# Reading a minibinder's interface with a GyrI-like protein

A glutamate sits between a tyrosine and a valine on a β-strand of our target, a GyrI-like small molecule binding domain-containing protein from Clostridium. It offers a binder both backbone hydrogen bonds and a charged side chain, close to a proline-rich loop and a helix.

Target sequence: MPGVLCAKSVLRGSYSELTSVYAKLREWVENEGYKLTNPPYEVYVTDPHQVTIPKDLVTEVYFPVKKK

Starting minibinder, 93 residues: HSSSARLNFKIDEDGNPLPGQNSQELNQLLLKIIKEAKSLEEAIKFAEKYGISAKELRLILRRAIKTGQAELFEYFLDEKRKKRFKKIIKELQ

Modelled complex:
Amino acid sequence: MPGVLCAKSVLRGSYSELTSVYAKLREWVENEGYKLTNPPYEVYVTDPHQVTIPKDLVTEVYFPVKKK
Amino acid sequence: HSSSARLNFKIDEDGNPLPGQNSQELNQLLLKIIKEAKSLEEAIKFAEKYGISAKELRLILRRAIKTGQAELFEYFLDEKRKKRFKKIIKELQ
């Protein structure tokens, strides 16, 4: 989407680790002088029912932002 | 408008979205519900109009709290709505 800047992180691991990913992205956004423009969202790339090793789960996290 | 956008977003029994899905529309809808609802009961009623069951809404909100996403919805709320949202979170727990 043109004109939309996002802070992005890719989680390779259990969904229980999403809390840490959100915390790190929130800290980065705040420290670098950005503000959220839309609710953060996730893209669930891998099927948890077809993955037996948690590190093979892939979830992308996006924080839509703009500079303050 | 009785047939506004119905959410086509599927979750498993643990509240995890099914693969290949993008939670952007869900999270925008959740924010809309939160802005309008004065209580958890109202949030459930609004969610049901969009095709989200009471069970599904509770799972989605609990996951949003656990991940820290729920706290970030407050960026988009005025002070009155922040207080209402915090009340909803307490009712959920």
């Amino acid at each position: 989407m043109p004109g939309v800047l996002c802070a992005k992180s890719v989680l390779r691991g259990s969904y229980s680790e999403l809390t840490s990913v959100y915390a790190k992205l929130r800290e980065w956004v705040e420290n670098e002088g950005y503000k959220l423009t839309n609710p953060p969202y996730e893209v669930y790339v891998t099927d948890p029912h077809q993955v037996t090793i948690p590190k093979d789960l892939v979830t992308e996290v996006y924080f839509p932002v703009k500079k303050k | 408008h009785s047939s506004s956008a119905r959410l086509n977003f599927k979750i498993d029994e643990d509240g995890n979205p099914l693969p290949g899905q993008n939670s952007q529309e869900l999270n925008q809808l959740l924010l809309k519900i939160i802005k309008e609802a004065k209580s958890l009961e109202e949030a459930i009623k609004f969610a049901e109009k969009y095709g989200i069951s009471a069970k599904e809404l509770r799972l989605i909100l609990r996951r949003a709290i656990k991940t820290g996403q729920a706290e970030l919805f407050e960026y988009f709320l005025d002070e009155k709505r922040k207080k209402r949202f915090k009340k909803i979170i307490k009712e959920l727990q």

All structures and outcomes here are computed predictions, not laboratory measurements. Each trial makes substitutions in the working design, the best binder so far, and is judged against it.

## Trial 1: Gln69Tyr/Phe76Asn

Both positions lie in the binder's fourth helix. Gln69 hydrogen-bonds to target Tyr22 and the Pro40 backbone, while Phe76 covers target Leu36 through Pro39. Once the pair is introduced, predicted binding weakens.

Tyr69 rests against target Tyr22 and Glu42 without the glutamine's hydrogen bonds, and Asn76 only grazes target Pro39. Either loss could outweigh the contacts gained elsewhere.

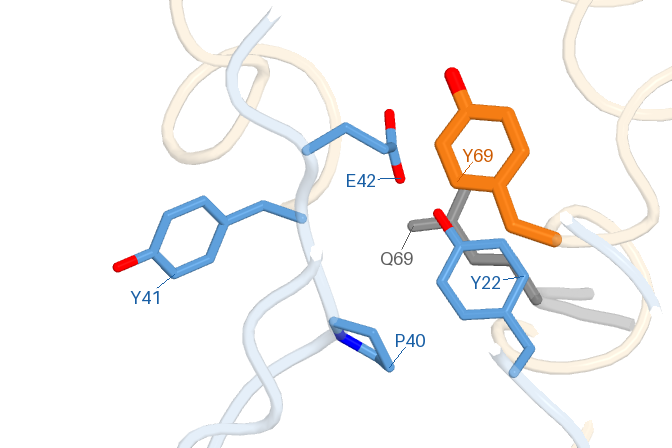
Gln69Tyr beside target Tyr22, Pro40, Tyr41 and Glu42, with the old side chain gray, the new one orange and target residues blue. Each close-up shows one of several predicted models, with close polar atoms joined by dashes; the text follows the consensus of the predictions, so the two can differ.

## Trial 2: Ser23Val/Phe76Thr

Binder loop residue Ser23 hydrogen-bonds to the backbone and side chain of target Glu42, and Phe76 lies across target Leu36 through Pro39. The substitutions sharply reduce predicted affinity.

No reliable pose emerges, so any explanation is inference. Valine lacks serine's hydroxyl, and threonine is probably too small to replace a phenyl ring.

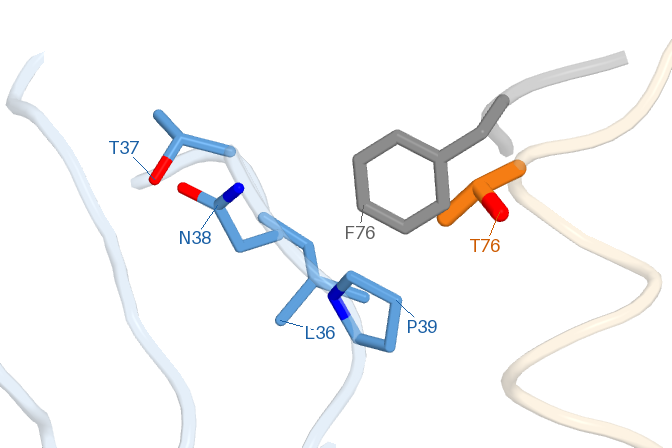
Phe76Thr with target Leu36, Thr37, Asn38 and Pro39.

## Trial 3: Gln21Ser/Asn22Tyr

In the same binder loop, Gln21 pairs its backbone with target Tyr44, and Asn22 leans on target Tyr41 and Val43. This variant underperforms the working design in modelled binding.

Ser21 loses the backbone bond, and the new tyrosine finds no lasting contact. Side chains may influence how the loop meets the strand, although either substitution could be responsible.

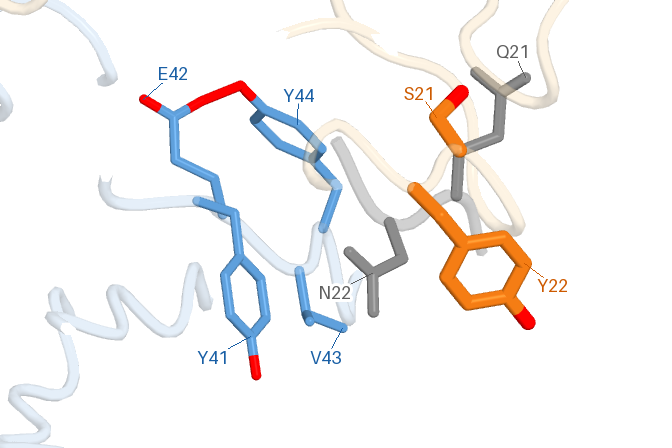
Gln21Ser/Asn22Tyr along target Tyr41 through Tyr44.

## Trial 4: Arg63Leu/Leu72Trp

Arg63, in the binder's third helix, touches target Tyr15 and hydrogen-bonds to Tyr44. Leu72, in the fourth, occupies a pocket formed by target Tyr22, Arg26, Leu36, Pro40 and Phe63. For predicted binding, the pair is inconsequential, and it is not kept.

Trp72 reaches the same pocket residues, while Leu63 hardly meets the target. Binder Lys66 loses a hydrogen bond to target Thr19 and binder Gln28 gains one to target Asn38, so gains and losses may cancel.

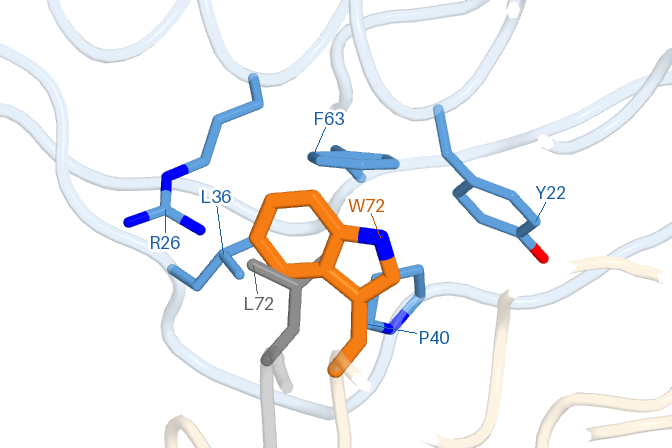
Leu72Trp among target Tyr22, Arg26, Leu36, Pro40 and Phe63.

## Trial 5: Ser23Glu/Leu31His

Ser23 bonds to target Glu42, and Leu31, in the binder's first helix, rests on target Pro39. With these substitutions, the design becomes a much weaker predicted binder.

It cannot be placed with confidence. A carboxylate beside target Glu42 would plausibly be repelled, and histidine may suit the nonpolar proline ring less well than leucine.

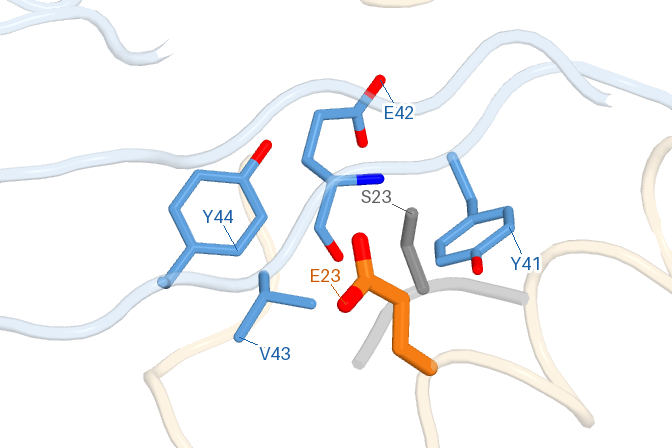
Ser23Glu, overlaid on the earlier design's pose, with target Tyr41 through Tyr44.

## Trial 6: Pro17Ile/Asn22Leu

Within the binder loop, Pro17 lies against target Tyr44, and Asn22 against target Tyr41 and Val43. The substitutions greatly reduce computed affinity.

The bound arrangement is uncertain. Proline restricts the backbone and asparagine often supports turns, so replacing them may disturb the loop's shape, whatever hydrophobic surface is added.

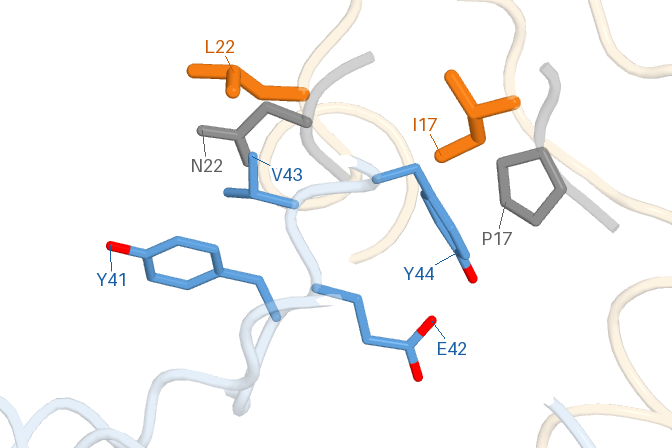
Pro17Ile/Asn22Leu beside target Tyr41 through Tyr44.

## Trial 7: Ser23Tyr/Tyr75Asp

Ser23 engages target Glu42, while Tyr75, in the binder's fourth helix, touches target Leu36 and hydrogen-bonds to Glu30. The binder carrying this pair falls short of the working design in predicted binding.

Tyr23 keeps the backbone pairing and touches target Tyr44, but serine's side-chain bonds are gone. Asp75 trades the tyrosine's contacts for a salt bridge to target Arg26. The new interactions apparently do not repay the losses.

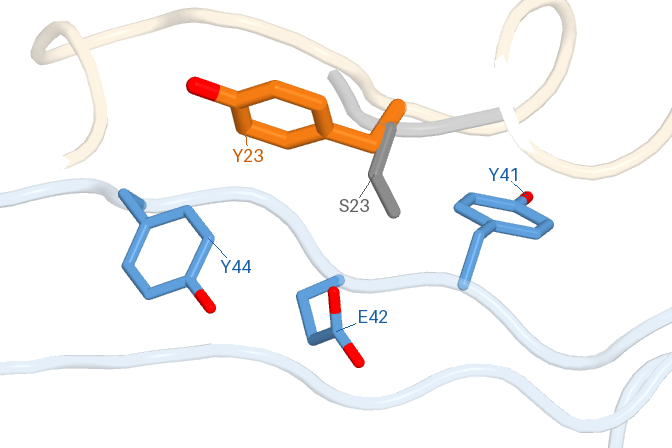
Ser23Tyr with target Tyr41, Glu42 and Tyr44.

## Trial 8: Gln28Pro/Phe73Tyr

Gln28, in the binder's first helix, brushes target Asn38 and Pro39, and Phe73, in the fourth, presses on that proline. For modelled binding, the pair is very harmful.

There is no trustworthy pose to inspect. Proline lacks the amide hydrogen used in helical bonding and may distort the first helix, while tyrosine may force a hydroxyl into a nonpolar contact.

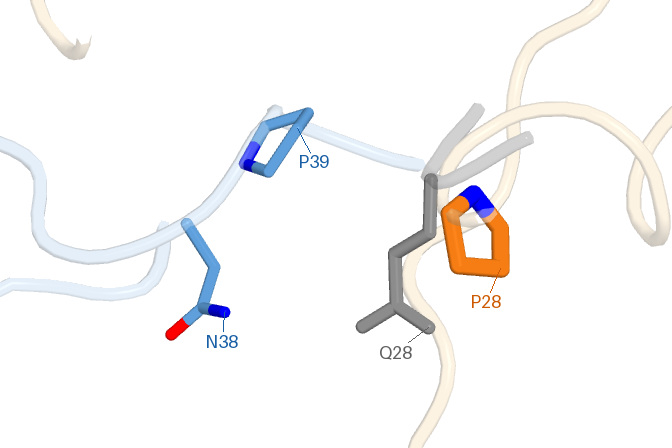
Gln28Pro near target Asn38 and Pro39.

## Trial 9: Asn27Leu/Phe76Arg

Asn27, in the binder's first helix, hydrogen-bonds to the backbone of target Pro40, just beyond the stretch that binder Phe76 covers. Once both are replaced, predicted binding becomes far weaker.

The complex has no dependable geometry. Leucine's side chain cannot supply the hydrogen bond, and charged, flexible arginine is probably a poor substitute for an aromatic face.

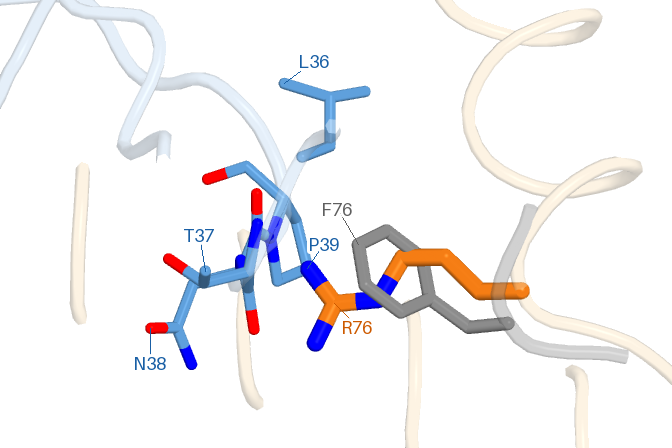
Phe76Arg, overlaid on the earlier design's pose, with target Leu36 through Pro39.

## Trial 10: Leu72Phe/Phe76Gln

Binder Leu72 fills the pocket by target Tyr22, and Phe76 spans target Leu36 through Pro39. The substitutions lower predicted affinity.

Phe72 loses target Leu36 and Pro40, and Gln76 scarcely reaches target Pro39. Every variant lacking Phe76 has fared worse, which suggests that its ring matters, although it is never changed alone.

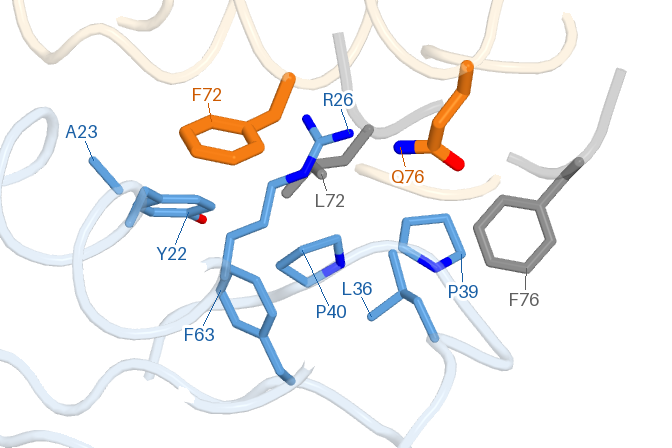
Leu72Phe/Phe76Gln with target Tyr22, Arg26, Leu36, Pro39, Pro40 and Phe63.

## Trial 11: Ser23Thr/Arg58Lys

Ser23 hydrogen-bonds to target Glu42, whereas Arg58, in the binder's third helix, has no consistent target contact. This variant outperforms the working design in predicted binding, and both substitutions are carried forward.

Thr23 preserves serine's bonds and adds contact with target Tyr44, while Lys58 stays off the interface. Threonine keeps the hydroxyl, and its branched side chain favors an extended backbone. That is a plausible explanation, though the lysine's share is unknown.

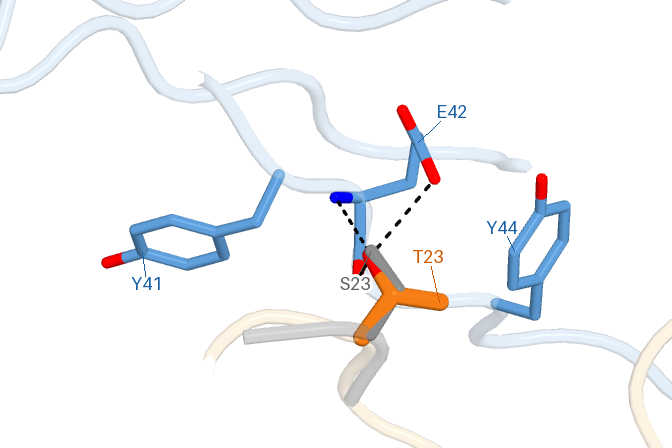
Ser23Thr with target Tyr41, Glu42 and Tyr44.

## Trial 12: Asn27Trp/Gln69Leu

Binder Asn27 and Gln69 both hydrogen-bond to the backbone of target Pro40, and Gln69 also touches target Tyr22. For computed binding, the pair makes little difference, so the working design stands.

Trp27 lies against target Tyr41 and Glu42, hydrogen-bonding to the latter, and Leu69 contacts target Tyr22 and Pro40. These interactions may compensate for the lost bonds.

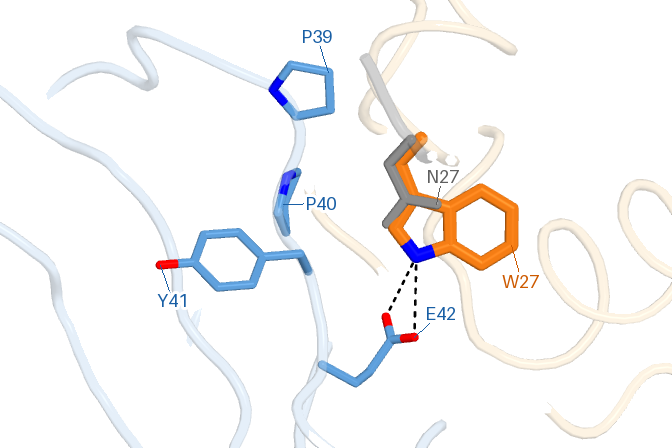
Asn27Trp beside target Pro39 through Glu42.

## Trial 13: Gln24Arg/Ala43Leu

Gln24, in the binder's first helix, rests on target Tyr41. Ala43, in the second, has no stable contact with the target. With both replaced, the design becomes a tighter predicted binder and takes over as the working design.

Arg24 still meets target Tyr41, Leu43 remains outside the interface, and binder Arg63 now packs against target Tyr44. Arginine's flat guanidinium may suit the aromatic ring, or leucine may steady the binder's fold. The contacts do not settle which.

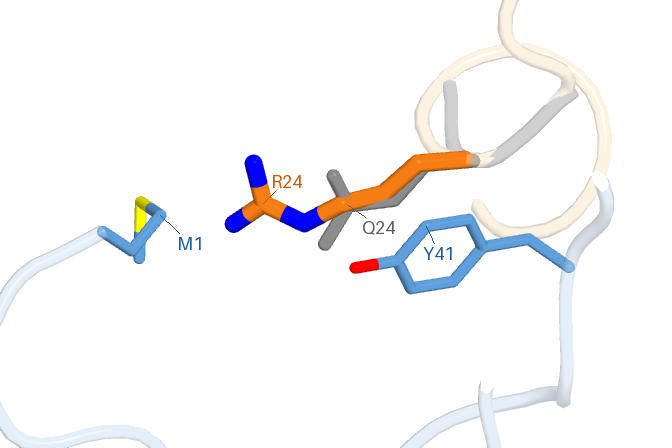
Gln24Arg with target Met1 and Tyr41.

## Trial 14: Pro17Thr/Arg24Ile

Binder Pro17 and Arg24 touch target Tyr44 and Tyr41, respectively. The substitutions severely reduce predicted affinity.

The binder shifts, bringing Ile24 to target Leu18 and Tyr22 and leaving Thr17 just within reach of target Pro39. Binder Asn22, Thr23 and Arg63 each lose a strand interaction. One or both replaced residues probably help align the binder along the strand.

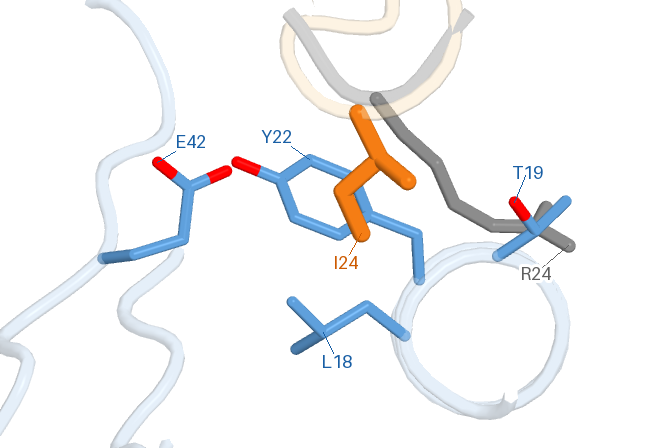
Arg24Ile, with the old binder overlaid on the new pose, near target Leu18, Thr19, Tyr22 and Glu42.

## Trial 15: Thr23Ser/Tyr75Glu

Binder Thr23 bonds to target Glu42 and touches Tyr44, while binder Tyr75 now contacts only target Leu36. This variant roughly matches the working design in modelled binding and is set aside.

Ser23 retains the target's Glu42 backbone and Tyr44 but loses the carboxylate, and Glu75 skims target Leu36. Binder Arg63 leaves target Tyr44 for a salt bridge with Glu42, perhaps compensating. Any advantage of threonine over serine seems to depend on its surroundings.

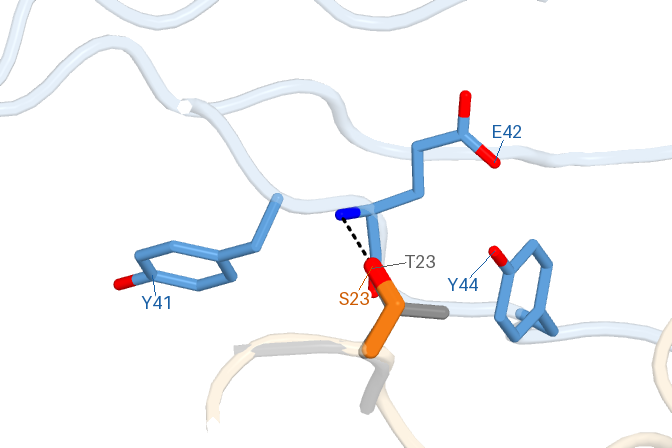
Thr23Ser with target Tyr41, Glu42 and Tyr44.

## Trial 16: Asn22Tyr/Arg24Ala

Binder Asn22 touches target Tyr41 and Val43, and binder Arg24 shares that tyrosine. For predicted binding, the pair is strongly detrimental.

Both new residues keep those partners, though binder Thr23 loses its bond to the side chain of target Glu42. The contacts do not fully explain so large a drop. Still, every variant replacing Asn22 has fared worse, hinting at a role in loop shape.

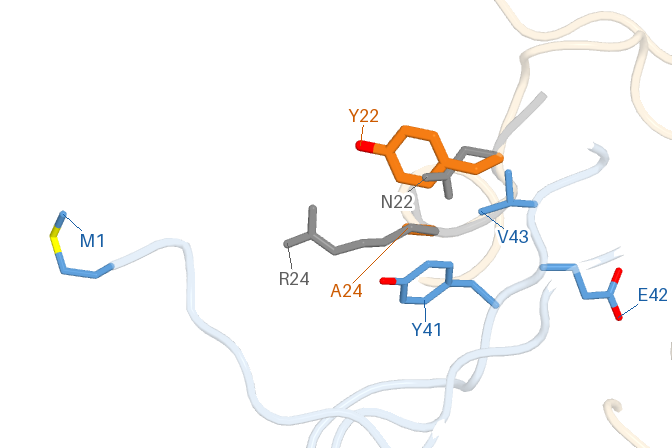
Asn22Tyr/Arg24Ala with target Met1, Tyr41, Glu42 and Val43.

## Trial 17: Leu18Ile/Leu72Met

Binder loop residue Leu18 grazes target Tyr44, and Leu72 currently contacts target Tyr22, Arg26, Pro40 and Phe63. Once the pair is introduced, predicted binding tightens, and both substitutions are kept.

Ile18 remains peripheral. Met72 holds the pocket contacts and recovers target Leu36, which leucine touched in the starting design. Its flexible, unbranched chain may fit the pocket more closely, though an effect of Ile18 on the loop cannot be excluded.

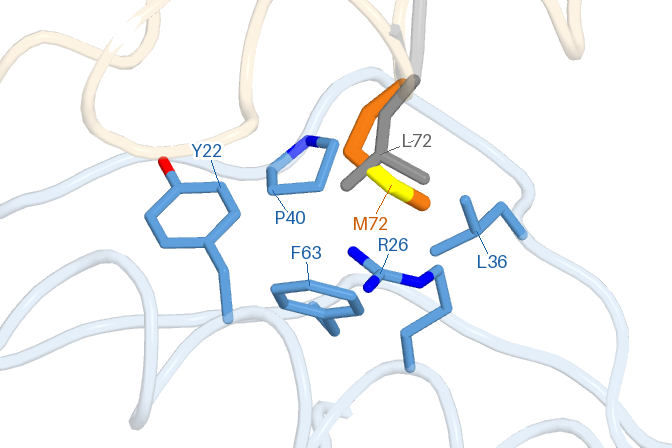
Leu72Met among target Tyr22, Arg26, Leu36, Pro40 and Phe63.

## What this target wants from a binder

The best design carries Leu18Ile/Ser23Thr/Gln24Arg/Ala43Leu/Arg58Lys/Leu72Met. It is predicted to bind far better than the starting design, with a confidently modelled interface.

Final sequence: HSSSARLNFKIDEDGNPIPGQNTRELNQLLLKIIKEAKSLEELIKFAEKYGISAKELKLILRRAIKTGQAEMFEYFLDEKRKKRFKKIIKELQ

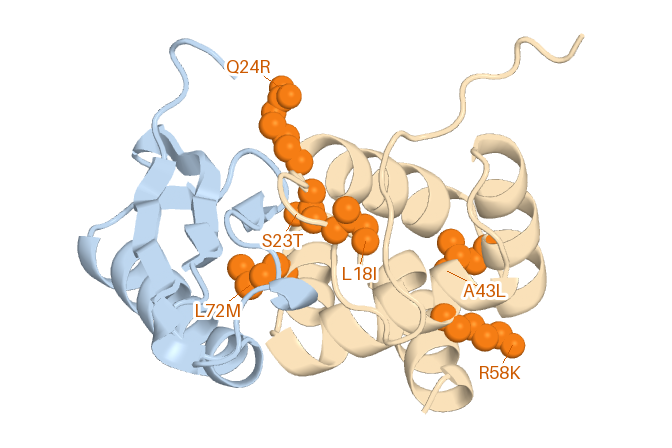
The final complex, with the target pale blue, the binder pale orange and side chains that differ from the start as orange spheres.

The predictions favor a binder loop whose backbone, at positions 20, 21 and 23, pairs with target Tyr44 and Glu42. Position 23 does best with a small hydroxyl side chain, threonine or serine. Around it, binder Pro17 and Asn22 appear worth preserving, along with a long polar residue such as Arg24 against target Tyr41.

They also favor hydrophobic cover from the binder's helices: flexible Met72 in the pocket by target Tyr22, aromatic Phe76 across target Leu36 through Pro39, and Leu31 and Phe73 against that proline. Binder positions 27, 63 and 69 seem more adaptable when other contacts compensate.

The predictions disfavor valine, glutamate or tyrosine at binder position 23, bulky replacements for Asn22, loss of Pro17, polar residues at 76 and proline within the first helix. Because every substitution was tested with a partner, each of these preferences remains an inference.